Interviewer: What surface of the target does this binder cover?

Designer: A mostly helical patch, with adjoining loop residues, on a CARD domain-containing protein from Testudinoidea. It mixes hydrophobic and charged side chains. The binder is an antibody Fv, and all the structures and binding effects here are computed rather than measured.

Interviewer: The target sequence is: FRHSLTILLNPAGSGGKGQQPEPSDSATGKEEEHFVDRYRVQLIERTTPVEPILDLLHGTVLDNEQYQTIRSGSTSQEKMRKLYQLMPSWNKKCKDQFYEALKAKNRFLIEDLEGN

The starting binder is: VH: DVQLQESGPSLVKPSQTLSLTCSVTGDPSKRDDWSWIRKFPGNRLEYMGFVFGSYITFYNPSLKSRISITRDTSKNQYYLDLNSVTTEDTATYYCANTDLDYWGQGTLVTVSA VL: DIVLTQSPATLSVTPGNSVSLSCRASQSISSYLHWYQQKSHESPRLLIKYASQSVSGIPSRFSGSGSGTDFTLSINSVETEDFGMYFCQQDYGLAFTFGGGTKLEIK

Modelled complex:
């Protein structure tokens, strides 16, 4: 079953300040690399199970075709690689949602990577 | 120490909306991930859903579109709304973190005419 | 949904003896299985996480084992305060599920 995540791709209703990089354009400074970009290799290698994470992103970050394509991977690593093939098209809000889904299912892994 | 306390009505009529509040105190880690669970007569536990951070929610499909979990971070409170209740929704309702290692004490809600 | 089947439904034991409680999952859940105790008029208390990992503040007489589909909670030398309900719970999927429980009672 899907749950009600689909409403969050809408840019309205974001509660987070600075989730869009509007105050810092390319002329005034560098944006920090997102956590999910920085730890790509470790997240591909260590995230399991992956399907619950995909379920949290289905209908928001992932459309149905993308969701089914990623689920077709035979291992967690293959699913994660397929997911990361989409990453270049994601804005910060999509990456933030992926981060939250990762932490909801793998809190220990995320906290370990954050230097805890 | 983290403490969770459920509050709300103990009696709700069929077809109404069941609304409960979870108040959180003593949380130095500033967790933003909270769940609702209910225990039916006969000791059956059902996970209802969670909210996590700014974007992620999950609702148990068994509750279909009847459930809503929301929060007011300024009050450090979380809310359960369960629409169109029937007598089968009679249960003890608990709030907890998503890891399910901190639980409130539970509140019994009876649904009857 | 992932169904967790606990057995036995009721287990009668004399204090001082050891017991094992069973939880079987309808599909592999790796080690994403947790054990809870619930005494009358109390909230569930986490005893064992991830099949076999200890929890701070829980007596060492509680231990867990298993992976995949078959899991066991062991209570070595049961004490009178151990009587009550025991539940297994899985968080492999998003729709967490609980077993039906085992009632541990005095023989």
């Amino acid at each position: 079953f899907r749950h009600s995540l689909t409403i969050l791709l809408n840019p309205a209703g974001s509660g987070g300040k600075g989730q869009q990089p509007e105050p810092s354009d390319s002329a005034t400074g560098k944006e920090e690399e997102h956590f999910v970009d920085r730890y790509r290799v470790q997240l591909i290698e260590r995230t399991t199970p992956v399907e619950p994470i995909l379920d949290l992103l289905h209908g928001t970050v992932l459309d149905n075709e993308q969701y089914q394509t990623i689920r077709s991977g035979s291992t967690s690593q293959e699913k994660m690689r397929k997911l990361y093939q989409l990453m270049p098209s994601w804005n910060k809000k999509c990456k933030d949602q992926f981060y939250e889904a990762l932490k909801a299912k793998n809190r220990f892994l995320i906290e370990d990577l954050e230097g805890n | 120490d983290v403490q969770l306390q459920e509050s709300g009505p103990s009696l709700v009529k069929p077809s109404q909306t069941l609304s409960l509040t979870c108040s959180v105190t003593g949380d130095p880690s500033k967790r933003d991930d909270w769940s609702w669970i209910r225990k039916f007569p006969g000791n059956r536990l059902e996970y209802m859903g969670f909210v996590f951070g700014s974007y992620i929610t999950f609702y148990n499909p068994s509750l279909k579109s009847r459930i809503s979990i929301t929060r007011d971070t300024s009050k450090n409170q979380y809310y359960l709304d369960l629409n169109s209740v029937t007598t089968e929704d009679t249960a003890t309702y608990y709030c907890a973190n998503t890891d399910l290692d901190y639980w409130g004490q539970g509140t019994l809600v009876t649904v009857s005419a | 949904d992932i169904v967790l089947t606990q057995s036995p439904a009721t287990l009668s034991v004399t204090p001082g003896n050891s017991v094992s409680l069973s939880c079987r999952a309808s599909q592999s859940i790796s080690s994403y299985l947790h054990w809870y105790q619930q005494k009358s008029h109390e909230s569930p208390r986490l005893l064992i996480k991830y099949a076999s990992q200890s929890v701070s503040g829980i007596p060492s007489r509680f231990s867990g084992s298993g992976s995949g589909t078959d899991f066991t909670l062991s209570i070595n030398s049961v004490e009178t305060e151990d009587f009550g309900m025991y539940f297994c719970q899985q968080d492999y999927g998003l729709a967490f599920t609980f077993g039906g429980g085992t009632k541990l009672e005095i023989k």

How do they meet?

Designer: Numbering runs sequentially along each chain, with H: and L: marking the binder's heavy and light chains and target residues unprefixed. CDR-H2 lies against the helix around Glu100, H:Asp33 and H:Asp99 pair with Arg107, and the light chain covers Pro49, Pro52 and Lys105. Each step is compared with the baseline, the best design so far.

Interviewer: True or false: with L:Y32R, the binder no longer binds as well as the starting design.

Designer: False; it is predicted to bind better, and this becomes the baseline. The CDR-L1 tyrosine rests on Pro49 and hydrogen-bonds to the Thr48 backbone. Arginine keeps Pro49 and trades that bond for bonds to Asn106 and the Lys105 backbone, which may outweigh sitting near the positive charge of Lys105.

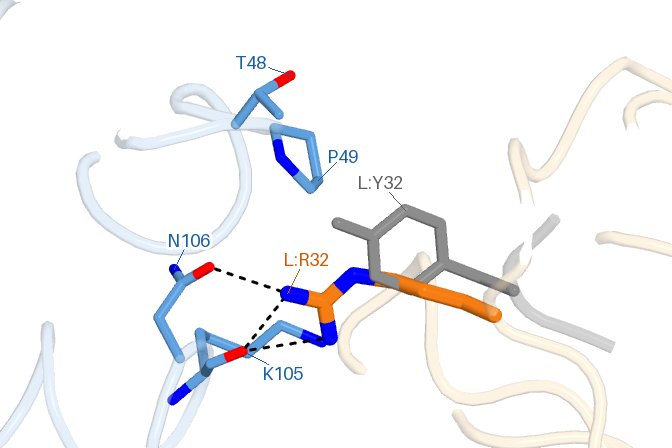
L:Y32R is shown with the old side chain gray, the new one orange, and target Thr48, Pro49, Lys105 and Asn106 blue. Only one of the repeated predictions is pictured each time, with dashes for its possible hydrogen bonds; the discussion ignores those that don't recur across predictions.

Interviewer: Does H:S54I+H:I56L+H:F58W+L:D91W undermine what the baseline does well?

Designer: Yes, predicted binding falls sharply. The backbone bonds from H:54 to Glu100 and L:91 to Lys105 survive, and H:Trp58 leans more fully on Leu56. Leucine at H:56 gains a backbone bond to Glu100 but loses the isoleucine's contact with Ala101. These modest differences don't explain so large a fall.

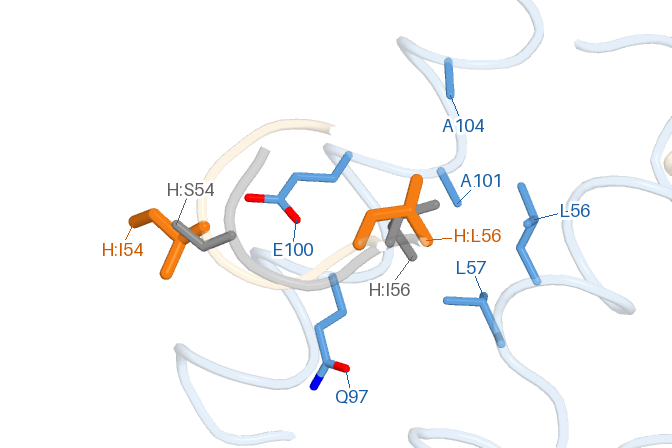
H:I56L and H:S54I are shown with target Leu56, Glu100 and Ala101.

Interviewer: Would H:D33Q+H:F52N+H:Y55H+L:Y92M hurt how the binder sticks?

Designer: Yes, it's predicted to hurt badly. The variant cannot be placed reliably, so I can only describe what is replaced: an aspartate paired with Arg107, aromatic rings covering the helix from Lys93 to Arg107, and a tyrosine on Pro49. Giving up that much packing surface is a plausible cause.

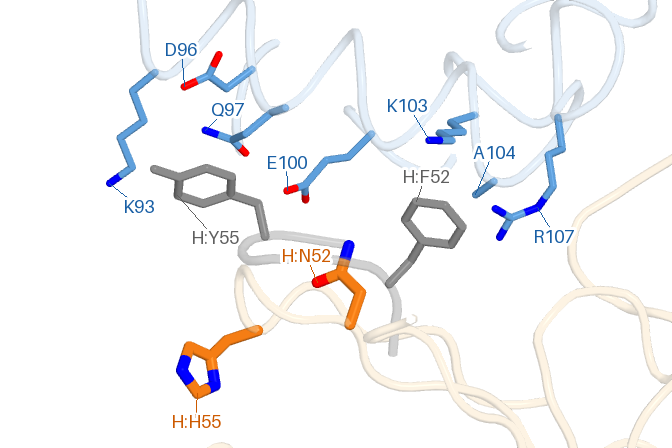
H:Y55H and H:F52N are overlaid on the baseline pose beside target Lys93, Glu100, Lys103 and Arg107.

Interviewer: Is binding diminished in the H:T57K variant?

Designer: No, it is predicted to be about the same, so the baseline stays. Threonine and lysine alike only graze Leu56 from this CDR-H2 position. Hydrogen bonds appear from the H:Ile56 backbone to Glu100 and from H:Thr98 to Arg107, without evident benefit.

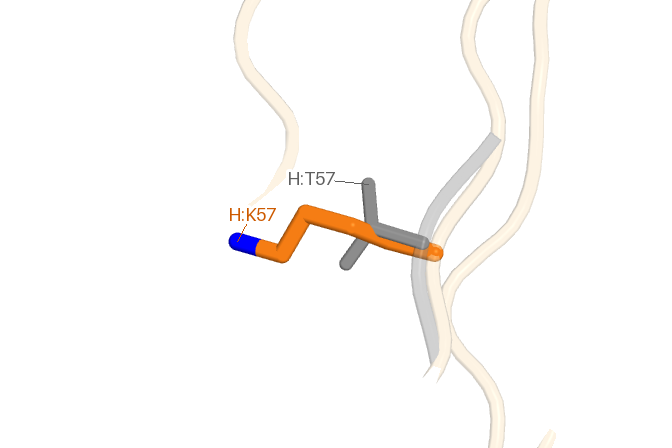
H:T57K is shown with no target residue close enough to draw.

Interviewer: I'm thinking about H:F50M+L:R32I+L:Y92V. Worth it?

Designer: Probably not; binding is predicted to fall steeply. H:Phe50 sits against Leu56 and Ala104, which methionine hardly reaches. Isoleucine at L:32 gives up the arginine's packing and hydrogen bonds, valine at L:92 only skims Pro49, and the backbone bonds from L:91 and L:92 to Lys105 disappear. Both chains loosen, so the blame can't be assigned to one change.

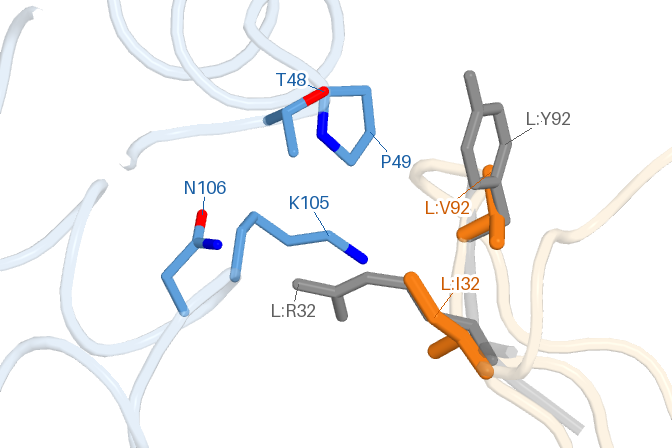
L:R32I and L:Y92V are shown with target Thr48, Pro49, Lys105 and Asn106.

Interviewer: True or false: H:D33E+H:G53N+H:Y55Q+L:D91E binds less well than the baseline.

Designer: True, far less well by prediction, and no dependable bound arrangement emerges. In the baseline, H:Tyr55 lies across Lys93, Asp96, Gln97 and Glu100, with H:Gly53 just beside Glu100. Glutamine lacks that broad ring, and asparagine may crowd the loop. Lengthening the aspartates could also disturb their contacts with Arg107 and Lys105.

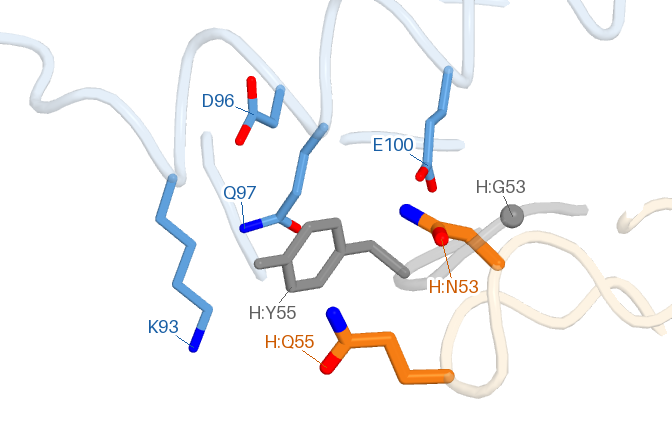
H:Y55Q and H:G53N are overlaid on the baseline pose beside target Lys93, Asp96, Gln97 and Glu100.

Interviewer: Does L:V55M undermine the baseline?

Designer: No, it keeps pace in the predictions, though it isn't adopted. Neither valine nor methionine makes lasting contact with the target from this CDR-L2 position.

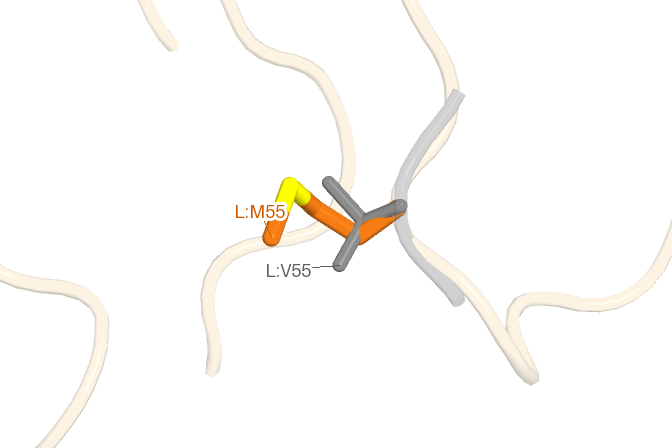
L:V55M is shown with no target residue within drawing distance.

Interviewer: Would H:D33G+H:I56V+L:S30D hurt binding?

Designer: No, it's expected to help, actually, and becomes the baseline. Glycine removes the H:33 salt bridge to Arg107, and H:Phe52 loses Arg107 too, but H:Asp32 now pairs with Lys103. Valine, branched like isoleucine, still fits against Leu56, Glu100 and Ala101, and adds a backbone bond to Glu100. L:Asp30 merely brushes Thr48. Glycine may let CDR-H1 settle differently, though no change is isolated here.

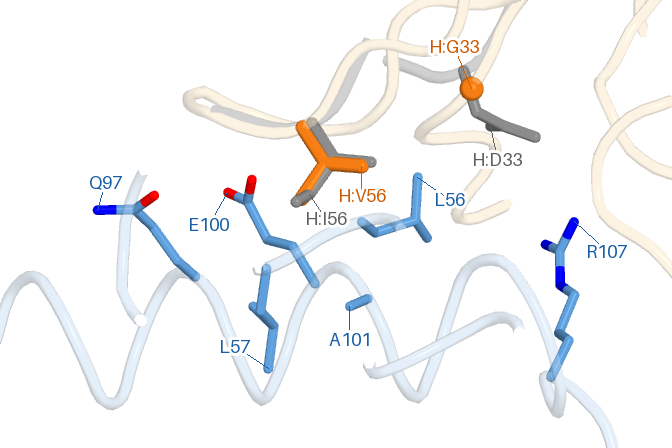
H:I56V and H:D33G are shown with target Leu56, Glu100, Ala101 and Arg107.

Interviewer: Is binding diminished with H:R31F+H:S54K+H:T57K+L:F96D?

Designer: No; predicted binding is enhanced, and all four carry forward. At H:31, an arginine close to the like-charged Arg107 becomes a ring resting against it. At L:96, a phenylalanine that scarcely meets Lys105 becomes an aspartate salt-bridged to it. H:Asp101 also pairs with Arg107, while the new lysines simply keep their predecessors' contacts. Better charge matching seems the likeliest reason for the joint gain.

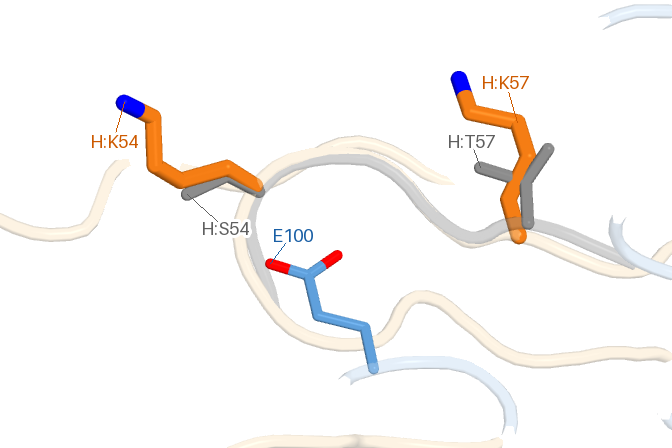
H:S54K and H:T57K are shown with target Glu100.

Interviewer: What about H:G53F+H:V56F+L:L94E? Worth it?

Designer: Probably not; a large drop is predicted, and the binder's placement becomes uncertain. Phenylalanines may be too bulky where glycine and valine sit close to Glu100. L:Leu94 normally lies on Pro52, Asp55 and Leu56, so glutamate would bring a negative charge to a partly hydrophobic, already acidic spot.

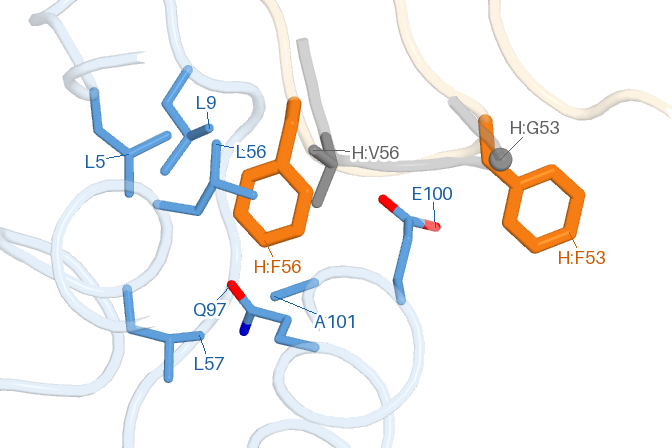
H:V56F and H:G53F are shown with target residues including Leu56, Gln97, Glu100 and Ala101.

Interviewer: True or false: with H:F50K+H:G53H+H:Y55F+L:Y92R, the binder falls short of the baseline.

Designer: True, its computed binding is much weaker. Lysine at H:50 swaps packing on Leu56 and Ala104 for a bond to the Ala104 backbone, and the H:55 ring stops packing against Glu100. H:His53 still grazes Glu100, and L:Arg92 keeps Pro49. The whole binder shifts: H:Lys54 pairs with Asp96, but H:Asp101 loses Arg107 and L:Leu94 leaves Asp55 and Leu56. Uncovering Leu56 may be part of the cost.

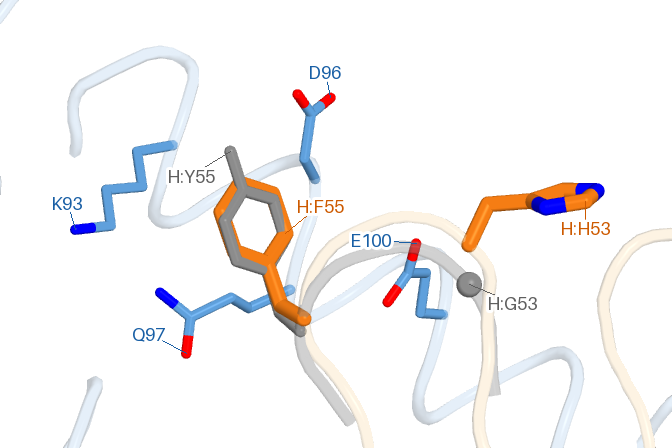
H:Y55F and H:G53H are shown with target Lys93, Asp96, Gln97 and Glu100.

Interviewer: Does H:F52G undermine what the baseline does well?

Designer: Yes, it is predicted to weaken binding. The ring covers Glu100, Lys103 and Ala104, whereas glycine only just reaches Glu100, and H:Val56 loses Ala101 as well. As a lone change, this shows that the phenylalanine contributes, probably by packing on the alanine and the carbon stems of the charged residues.

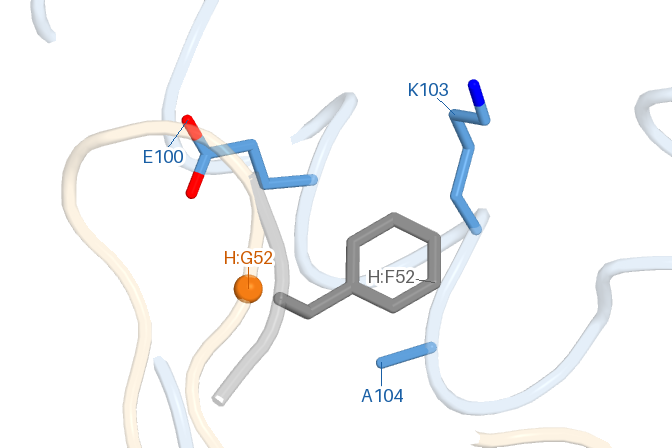
H:F52G is shown with target Glu100, Lys103 and Ala104.

Interviewer: Would L:R32K hurt how the binder sticks?

Designer: No, no real effect is expected, and arginine stays. In this baseline it bonds to the backbones of Thr48 and Lys105. Lysine keeps only the Lys105 bond, which suggests that the bond to Thr48 is dispensable.

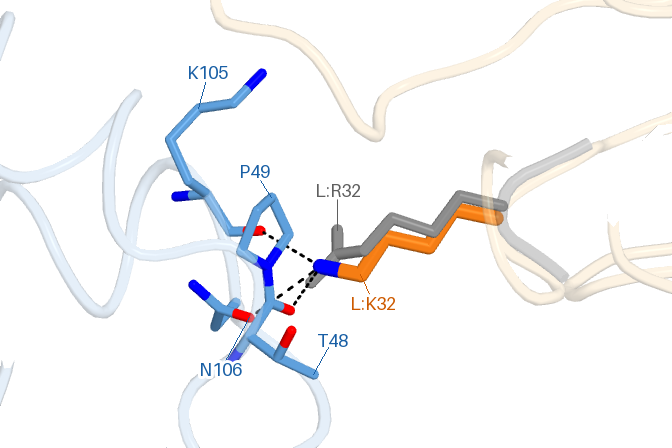
L:R32K is shown with target Thr48, Pro49, Lys105 and Asn106.

Interviewer: Is binding diminished in the H:G53N+H:Y55S+H:V56R+L:Y92V variant?

Designer: Yes, greatly, according to the prediction, and there is no trustworthy complex to inspect. Serine and valine remove the rings lying on the Glu100 helix and Pro49. Arginine puts a long, charged chain where valine meets Leu56 and Ala101, and H:53 loses glycine's flexibility. Any of these could contribute.

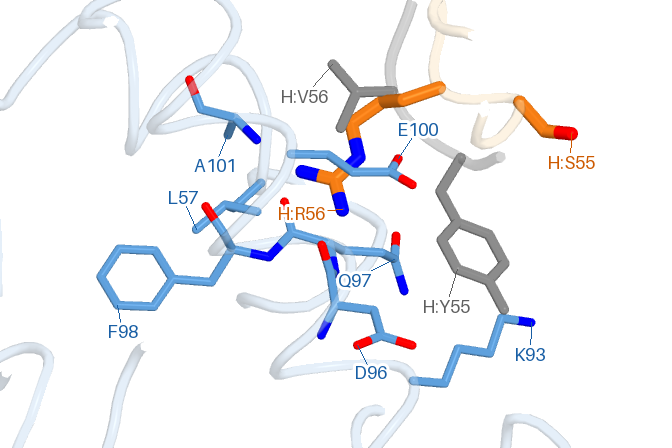
H:V56R and H:Y55S are overlaid on the baseline pose beside target Lys93, Gln97, Glu100 and Ala101.

Interviewer: Is H:D32E+H:F50S+L:Y92I worth making?

Designer: Probably not; binding is predicted to fall a long way. Glutamate preserves the salt bridge to Lys103, and isoleucine still meets Pro49. Serine, however, gives up the H:50 contacts with Leu56 and Ala104, and H:Asp101 parts from Arg107. Those losses are the likelier cause, even though H:Phe58 moves onto Leu56.

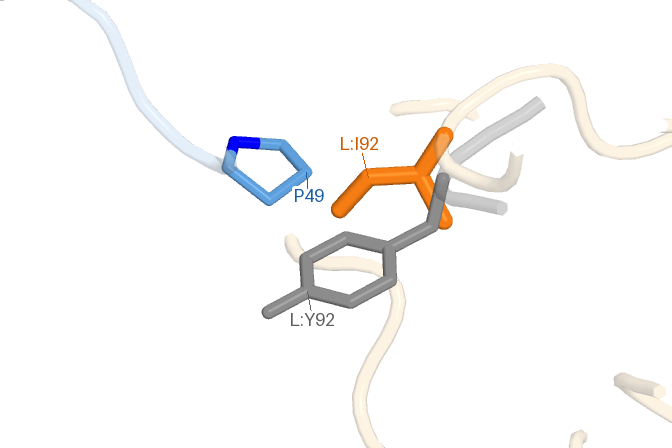
L:Y92I is shown with target Pro49.

Interviewer: True or false: with H:F31H+H:K54M+L:R32Q+L:Y50R, the binder no longer matches the baseline.

Designer: False; it is predicted to bind about as well, and the baseline stands. Histidine loses the ring contact with Arg107, and glutamine loses the bonds to Thr48 and Lys105. H:Met54 keeps the backbone bond to Glu100, and L:Arg50 lies on Phe108 as tyrosine does. The contacts don't explain why the losses cost so little, but neither H:Phe31 nor L:Arg32 looks essential in this setting.

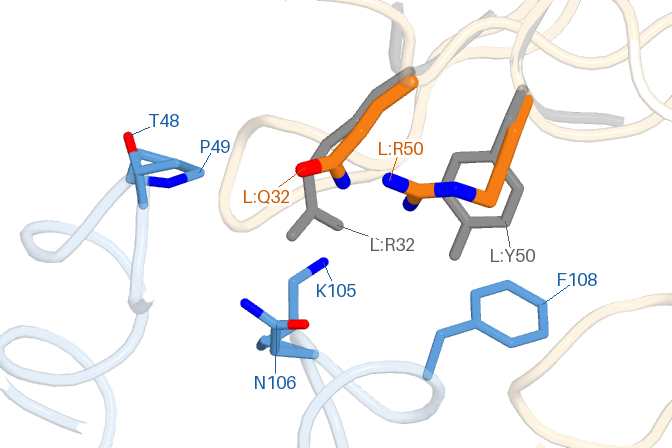
L:R32Q and L:Y50R are shown with target Thr48, Pro49, Lys105 and Phe108.

Interviewer: Does L:V55M undermine the present baseline?

Designer: No, its predicted binding again keeps pace, and valine stays. The position still has no stable contact with the target.

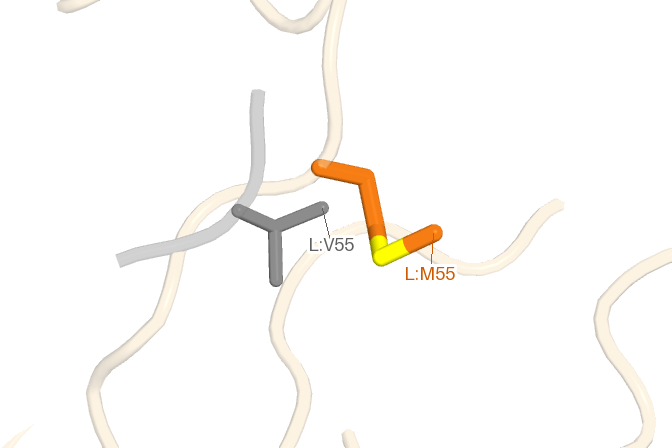
L:V55M is shown with no target residue near enough to appear.

Interviewer: Which design comes out best overall?

Designer: The one carrying H:R31F+H:D33G+H:S54K+H:I56V+H:T57K+L:S30D+L:Y32R+L:F96D. It is predicted to bind far better than the start, and its interface is modelled with confidence.

Its sequence is: VH: DVQLQESGPSLVKPSQTLSLTCSVTGDPSKFDGWSWIRKFPGNRLEYMGFVFGKYVKFYNPSLKSRISITRDTSKNQYYLDLNSVTTEDTATYYCANTDLDYWGQGTLVTVSA VL: DIVLTQSPATLSVTPGNSVSLSCRASQSIDSRLHWYQQKSHESPRLLIKYASQSVSGIPSRFSGSGSGTDFTLSINSVETEDFGMYFCQQDYGLADTFGGGTKLEIK

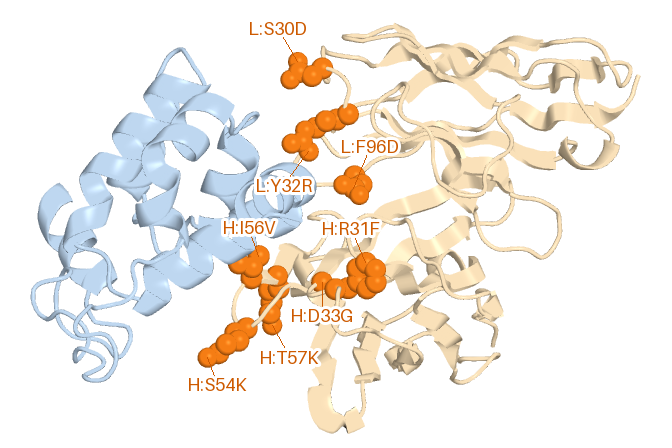
The whole final complex is shown with the target pale blue, the binder pale orange, and side chains that differ from the start as orange spheres.

Interviewer: So what does this target want from a binder?

Designer: The predictions favor an aromatic CDR-H2: H:Phe50 on Leu56 and Ala104, with H:Phe52 and H:Tyr55 along the Glu100 helix. Between them they favor glycine at H:53, and at H:56 a compact, branched hydrophobic residue. H:54 bonds through its backbone and accepts several side chains. On the light chain, L:Tyr92 covers Pro49 and L:Leu94 covers Pro52 and Leu56.

Around that core, they favor acids facing the target's basic residues: H:Asp32 at Lys103, L:Asp96 at Lys105, and H:Asp99 and H:Asp101 at Arg107. A long polar side chain suits L:32, and an uncharged one seems to suit H:31.

They argue against stripping the core's rings, enlarging H:53, or putting charge at H:50, H:56 or L:94. Of these warnings, only the one for H:Phe52 rests on an isolated change; the others are inferred from changes made together.